# A nanobody against ribonuclease P protein subunit p29

A binder at this site on ribonuclease P protein subunit p29, from Phlebotominae, faced a helical surface rich in carboxylates beside hydrophobic strand and loop residues. Burying those acids without supplying partners would cost their favorable interactions with water. All structures and binding effects described here were computed, not measured.

Target sequence: MSSKHFICQRKGVSLDDAEMLHDLWSQYAEGFLKQHNINEDNVKSRSDLKDIVQKMELIGAKIEIKKAKCSSIVGTRGIIIMDSKNMLTLVNLAGRVIHLPKIDCVFEMSIGNLTLLVFGKFLTMRIADRCVKTYKNVLSHEL

Starting nanobody (VHH): QVQLVESGGGLVQPGRSLRLSCAASGYTVGNYTMAWYRQAPGKQRELVASITWAGRIKYADSVKGRFTISRDNGKNTVYLQMNSLKPEDTAVYYCNVKRRDYWGQGTQVTVSS

The two are predicted to dock like this:
Amino acid sequence: MSSKHFICQRKGVSLDDAEMLHDLWSQYAEGFLKQHNINEDNVKSRSDLKDIVQKMELIGAKIEIKKAKCSSIVGTRGIIIMDSKNMLTLVNLAGRVIHLPKIDCVFEMSIGNLTLLVFGKFLTMRIADRCVKTYKNVLSHEL
Amino acid sequence: QVQLVESGGGLVQPGRSLRLSCAASGYTVGNYTMAWYRQAPGKQRELVASITWAGRIKYADSVKGRFTISRDNGKNTVYLQMNSLKPEDTAVYYCNVKRRDYWGQGTQVTVSS
Repeated sequence: MSSKHFICQRKGVSLDDAEMLHDLWSQYAEGFLKQHNINEDNVKSRSDLKDIVQKMELIGAKIEIKKAKCSSIVGTRGIIIMDSKNMLTLVNLAGRVIHLPKIDCVFEMSIGNLTLLVFGKFLTMRIADRCVKTYKNVLSHEL
Repeated sequence: QVQLVESGGGLVQPGRSLRLSCAASGYTVGNYTMAWYRQAPGKQRELVASITWAGRIKYADSVKGRFTISRDNGKNTVYLQMNSLKPEDTAVYYCNVKRRDYWGQGTQVTVSS
């Protein structure tokens, strides 16, 4: 028996695929916020927002880097395609892969008409592990 | 609540132009793939044009060179400029967030002498 291998075309893993992933993620993310009764009217008053957002799947999220150790990547917009313990991987507008350490970054994440400011240091756990821990709140009001 | 409101349709003679607008609320158009579809009587709804959040644009072959999709993120609106209209462009035109079941009521475009 031979294993089946999918030949991944460079263009097929590129910005087109990331944009399709973002379209799917957006439906998920809007449903996730609705499930937790988070909307434009109450988002700034939610003290539990950090804990809820830390449980989110981030693959497919559109983000803009607001702070990073490497200042040359600030302002980069991209779609998250990988979310590991310490790193995010994005595809930017030019279709290039960017590796972003979580510990030193702050980014904006857009869901529907909401924009959330997310501190990468609070994402340095695998998503399954994030569901069982309580963090001390260092959120901005935008989380 | 997500709402998409199409406008700008009407009755026009062949060769004329119309500009359709899709005003969105509860939804930021610049963060998603937005699309125009059309449906003529007795036919299936077909894609006319789309624009992704990164600004990549696609057109149906039947409208390429005549129609232009654009968006204005400040007004949260997507447009379809339709030039050189033909009778076969007669249809109800719908704005849609691609891969979503968010549809407006549509706007009628009728091209006839």

Residues are numbered sequentially along each chain, not by an antibody scheme. Each candidate was made from, and compared with, the template, meaning the leading design at that point.

## 1. T28D, N31Q, Y102F

Our calculations indicated that these swaps disfavored complex formation. Binder Asn31 in CDR1 had hydrogen-bonded to target Lys62 and, through its backbone, to target His22, while binder Thr28 and Tyr102 only grazed the surface. The longer glutamine may have fitted less well, but the candidate could not be placed reliably, and the template was kept.

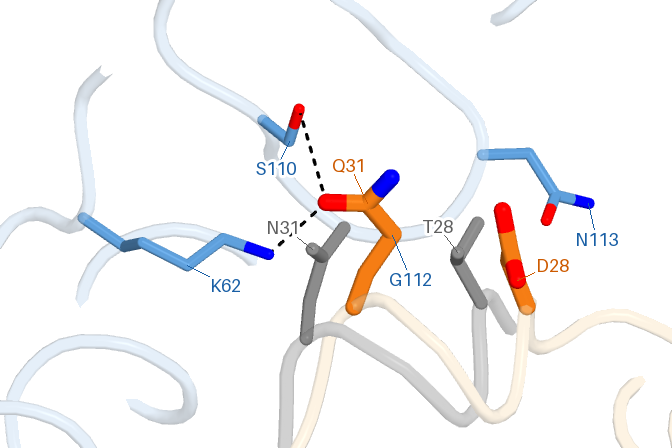
N31Q and T28D near target Lys62, Ser110, Gly112 and Asn113, with old side chains gray, new ones orange and target residues blue. Throughout, dashed lines are the polar contacts of just the one model drawn; some don't hold up in repeat predictions, and the text doesn't count them.

## 2. N31D, A54R, R99W, R100N

The predicted effect of these swaps on binding was a reduction. They removed the salt bridge from binder Arg100 to target Glu30 and crowded a long side chain into CDR2, where the Ala54 backbone had bonded to target Glu19. Either might have mattered, but the binding geometry was uncertain. None was retained.

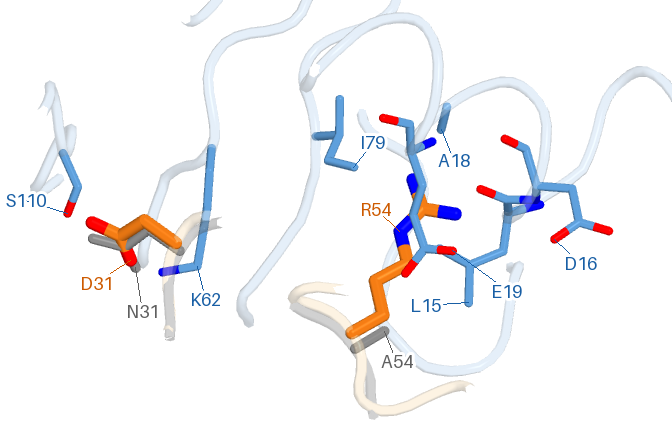
A54R and N31D, overlaid on the template's pose, near target Leu15, Asp16, Glu19 and Lys62.

## 3. Y27A, T33I

Predicted affinity decreased following these swaps. Binder Tyr27 had rested against target Glu30, and binder Thr33 had hydrogen-bonded to target Asp23. Alanine lacks the ring and isoleucine the hydroxyl, but without a dependable model the two losses could not be weighed. The template stood.

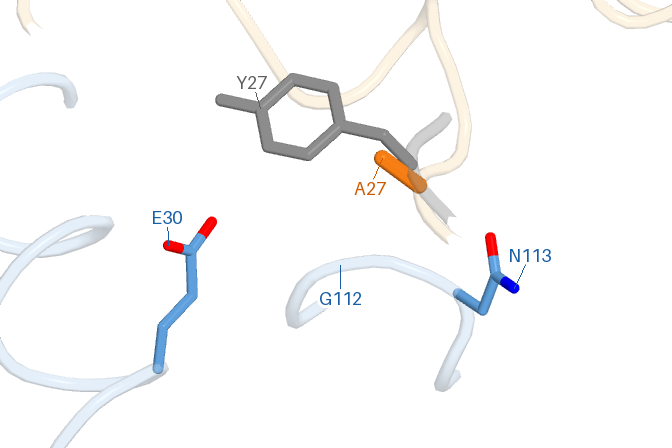
Y27A near target Glu30, Gly112 and Asn113.

## 4. T28S, W53L, D101R

With these swaps, predicted binding went up. In CDR2, Leu53 kept the tryptophan's contacts with target His22, Lys62, Ile79 and Leu93, while giving up Glu19 and Gly78. Binder Ala54 now met target Leu93, and binder Arg56 lay against target Asp16, suggesting that the smaller residue let the loop settle.

Binder Ser28 remained peripheral. Binder Arg101 had no persistent partner, though replacing an acid with a base may have suited the acidic surface. All three swaps entered the template.

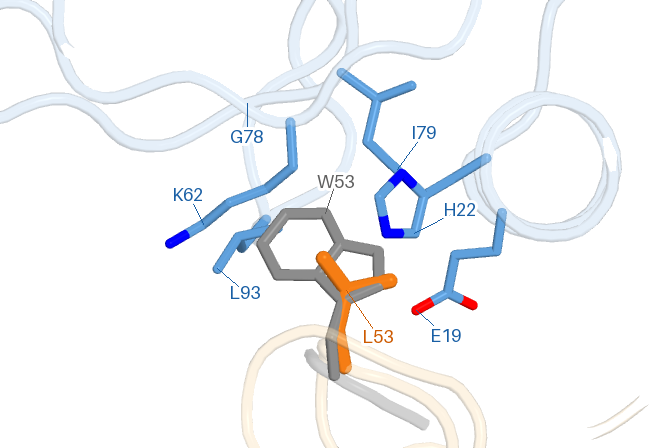
W53L among target Glu19, His22, Lys62, Gly78, Ile79 and Leu93.

## 5. S28G, Y32S

Calculations indicated that these swaps strongly disfavored complex formation. Binder Tyr32 had lain against target Ser26 and Gly112, hydrogen-bonding to Glu30 and the Gly112 backbone. Serine was probably too short to bridge helix and loop, and glycine may have loosened CDR1. No credible arrangement emerged, and both were dropped.

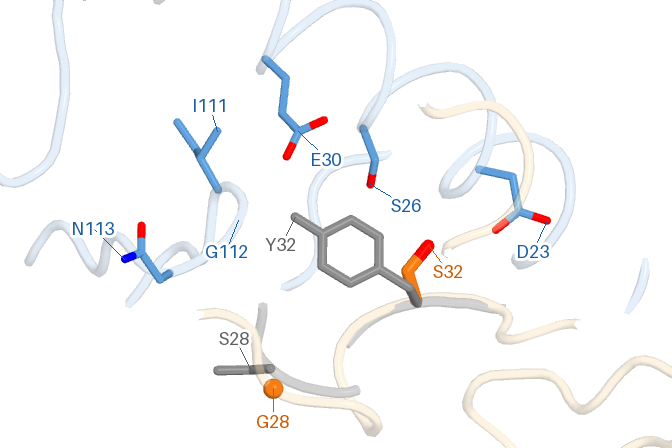
Y32S and S28G near target Ser26, Glu30, Gly112 and Asn113.

## 6. G26S, Y32V, T52L

The modelled effect of these swaps was a large reduction in binding. Valine could offer neither the reach nor the hydroxyl of binder Tyr32, and leucine could not replace the hydrogen bond from binder Thr52 to target Glu19. Those losses seemed likelier causes than the change at peripheral binder Gly26, though the complex was unresolved. The template was unchanged.

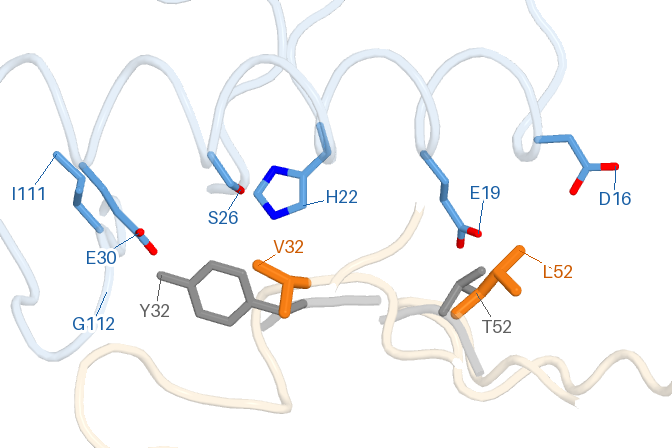
Y32V and T52L near target Glu19, Ser26, Glu30 and Gly112.

## 7. Y27T, N31G

Expected affinity fell sharply following these swaps. Binder Tyr27 only skimmed the target in this template, but binder Asn31 still bonded to target His22 and Lys62. Glycine removed the amide that served Lys62 and added flexibility, a plausible double cost. The candidate had no trustworthy placement and was set aside.

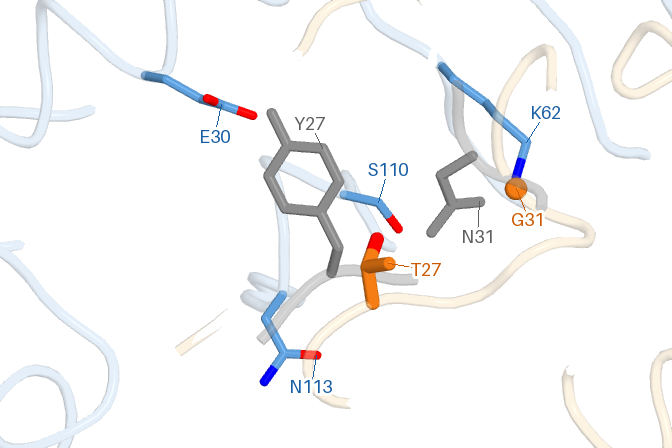
N31G and Y27T near target Glu30, Lys62, Ser110 and Asn113.

## 8. T33K, L53R, R56F

With these swaps, predicted binding went far down. Besides altering binder Thr33, they brought a positive charge toward target Lys62, Ile79 and Leu93, and removed the salt bridges from binder Arg56 to target Asp16 and Glu19. The CDR2 chemistry thus appeared mismatched at both positions. The model was unreliable, and the template stayed.

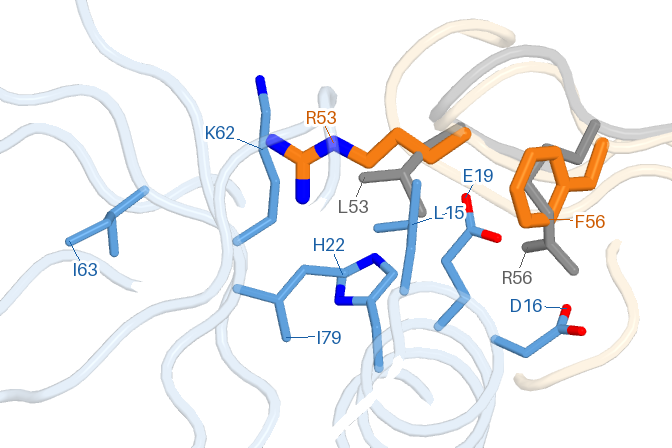
L53R and R56F, overlaid on the template's pose, near target Asp16, Glu19, Lys62 and Ile79.

## 9. V29I, A54S

Our calculations indicated that these swaps favored complex formation. Binder Ser54 kept alanine's backbone bond to target Glu19 and its contact with Leu93, adding a side-chain hydrogen bond to Glu19 and contact with Leu15. Binder Leu53 gained a backbone bond to Glu19 but left target Ile79, and binder Arg100 left target Gln27.

A small hydroxyl plausibly helped satisfy the carboxylate, although binder Ile29, with no lasting target contact, could have contributed indirectly. Both were carried forward.

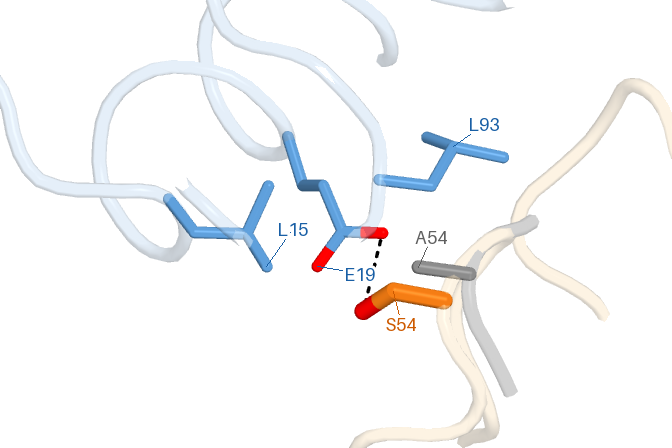
A54S beside target Leu15, Glu19 and Leu93.

## 10. R56L, R100Y

The computed effect of these swaps was a steep reduction in binding. Binder Arg100 no longer held a regular partner, whereas binder Arg56 still paired with target Asp16 and Glu19. Losing those salt bridges was the likelier cause, though the swaps also removed two positive charges overall. No convincing complex formed in the model, and neither swap was kept.

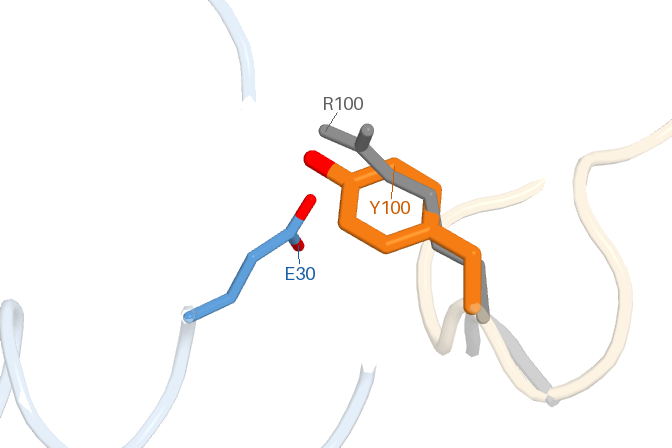
R100Y, overlaid on the template's pose, near target Glu30.

## 11. Y32F, R101K

Predicted affinity decreased greatly following these swaps. Binder Phe32 still lay against target Ser26 and also met Gly112, but lost tyrosine's hydrogen bond to the Gly112 backbone. Binder Lys101 kept its charge while losing a faint contact with target Gln27. With the ring still seated, the missing hydroxyl was the most likely explanation. The template was retained.

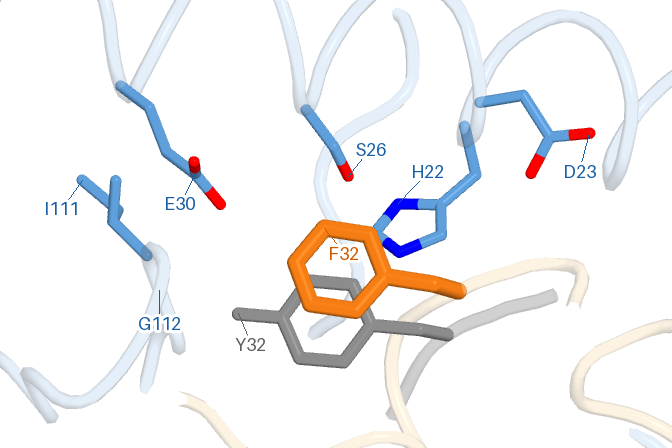
Y32F near target His22, Ser26, Glu30 and Gly112.

## 12. G26H, G30S, M34T

With these swaps, modelled binding dropped substantially. Binder Gly26 had only brushed target Asn113, and binder Gly30 and Met34 had no sustained target contacts. The contacts did not explain the result, although replacing glycines can restrict a loop's shape. The candidate's position was indeterminate, and it was not adopted.

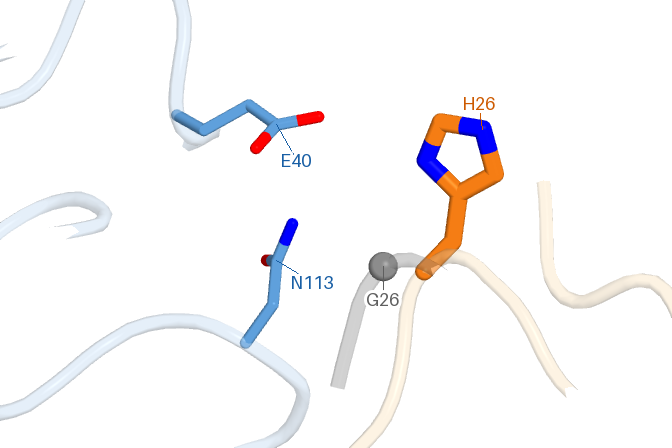
G26H near target Glu40 and Asn113.

## 13. Y27L, Y32F

Calculations indicated that these swaps heavily disfavored complex formation. Both binder tyrosines had engaged target Gly112, Tyr27 by close contact and Tyr32 by a hydrogen bond to its backbone. The result again suggested a role for the Tyr32 hydroxyl, though this time no reliable geometry was found. Both tyrosines stayed.

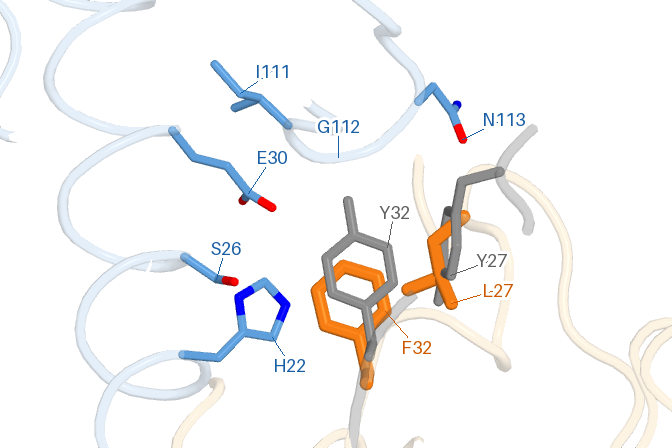
Y32F and Y27L near target Ser26, Glu30, Gly112 and Asn113.

## 14. S28T, T33Y, R101D

The predicted effect of these swaps was a marked reduction in binding. Two reversed earlier changes, including putting an acid back into CDR3 near the acidic helix. The third replaced binder Thr33, the hydrogen-bond partner of target Asp23. Charge repulsion was one possible cause, but the uncertain model could not confirm it. The template was kept.

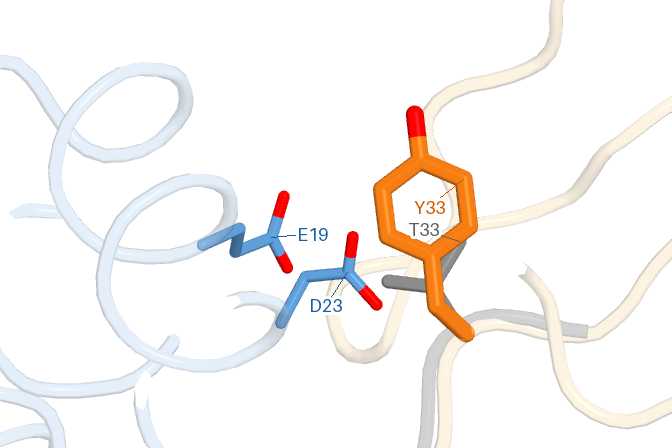
T33Y near target Glu19 and Asp23.

## 15. G26H, T33Y, M34T, K98G

Predicted affinity increased following these swaps. Binder His26 reached target Glu40 with a new hydrogen bond. Nearby, binder Tyr27 rested on target Glu30, and binder Ser28 bonded to target Asn113 and, backbone to backbone, to Gly112. These CDR1 gains apparently outweighed the loss of hydrogen bonds from binder Thr33 to target Asp23 and from the binder Leu53 backbone to target Glu19. Binder Arg99 also left target Leu24.

Binder Tyr33 and Gly98 only grazed target Asp23, and Thr34 had no stable contact. Three of these swaps had appeared in candidates 12 and 14, so their effects probably depended on the accompanying changes. All four joined the template.

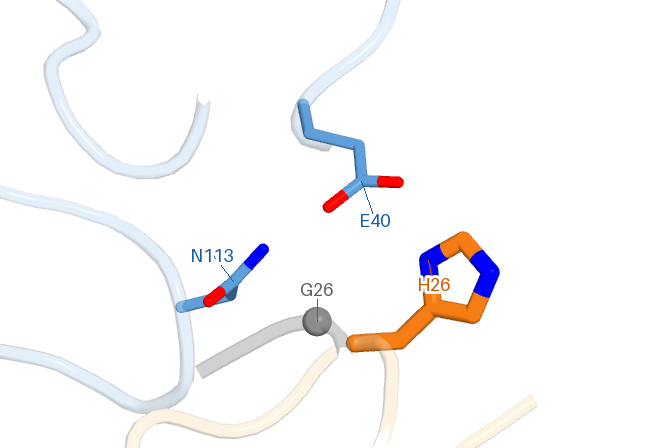
G26H beside target Glu40 and Asn113.

## 16. T52D, L53V, R101M

With these swaps, predicted binding went down steeply. The nanobody adopted a different pose. Binder Asp52 lost threonine's bond to target Glu19, plausibly through repulsion, and binder Val53 met target Leu21 instead of Lys62, Ile79 and Leu93. Binder Met101 lay against target Leu24, Trp25, Tyr28 and Glu57, giving up arginine's contact with Gln27 and salt bridge to Glu30. The new contacts apparently failed to compensate, and the template stood.

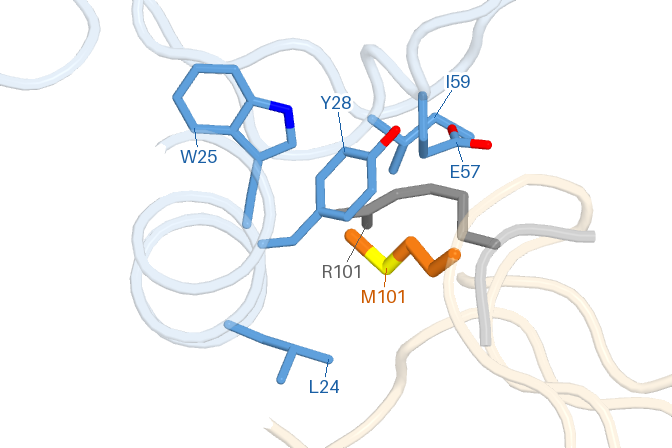
R101M near target Leu24, Trp25, Tyr28 and Glu57, with the template overlaid on the candidate's pose.

## The resulting design

Candidate 15 was the best overall, with a confidently modelled interface and far better predicted binding than the start. It carried G26H, T28S, V29I, T33Y, M34T, W53L, A54S, K98G and D101R.

Final sequence: QVQLVESGGGLVQPGRSLRLSCAASHYSIGNYYTAWYRQAPGKQRELVASITLSGRIKYADSVKGRFTISRDNGKNTVYLQMNSLKPEDTAVYYCNVGRRRYWGQGTQVTVSS

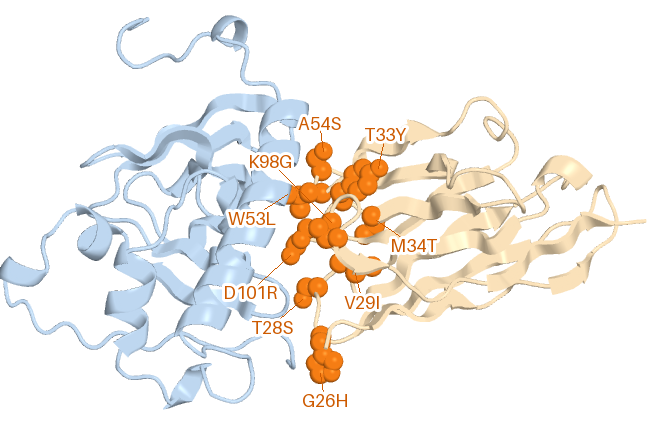
The whole final complex, with the target pale blue, the binder pale orange and side chains that differ from the start as orange spheres.

## What the predictions favored

The predictions favored hydrogen-bond donors and positive charges facing the target's acids. In CDR2, small hydroxyls at Thr52 and Ser54 served target Glu19, Arg56 bridged Asp16 and Glu19, and Leu53 covered Lys62, Ile79 and Leu93. In CDR3, Arg99 paired with target Asp23, while Arg101 and Tyr102 engaged Glu30.

In CDR1, they favored a ring with a hydroxyl at Tyr32, bonded to the target Gly112 backbone, and a short amide at Asn31 for target Lys62. Binder His26, Tyr27 and Ser28 extended the polar network to target Glu40, Glu30 and Asn113, respectively.

Candidates fared worse when they replaced binder Tyr27, Asn31, Tyr32, Thr52 or Arg56, put a charge at binder position 53, or placed acids opposite the acidic helix. Because swaps always came in groups, these preferences remained inferences about individual positions.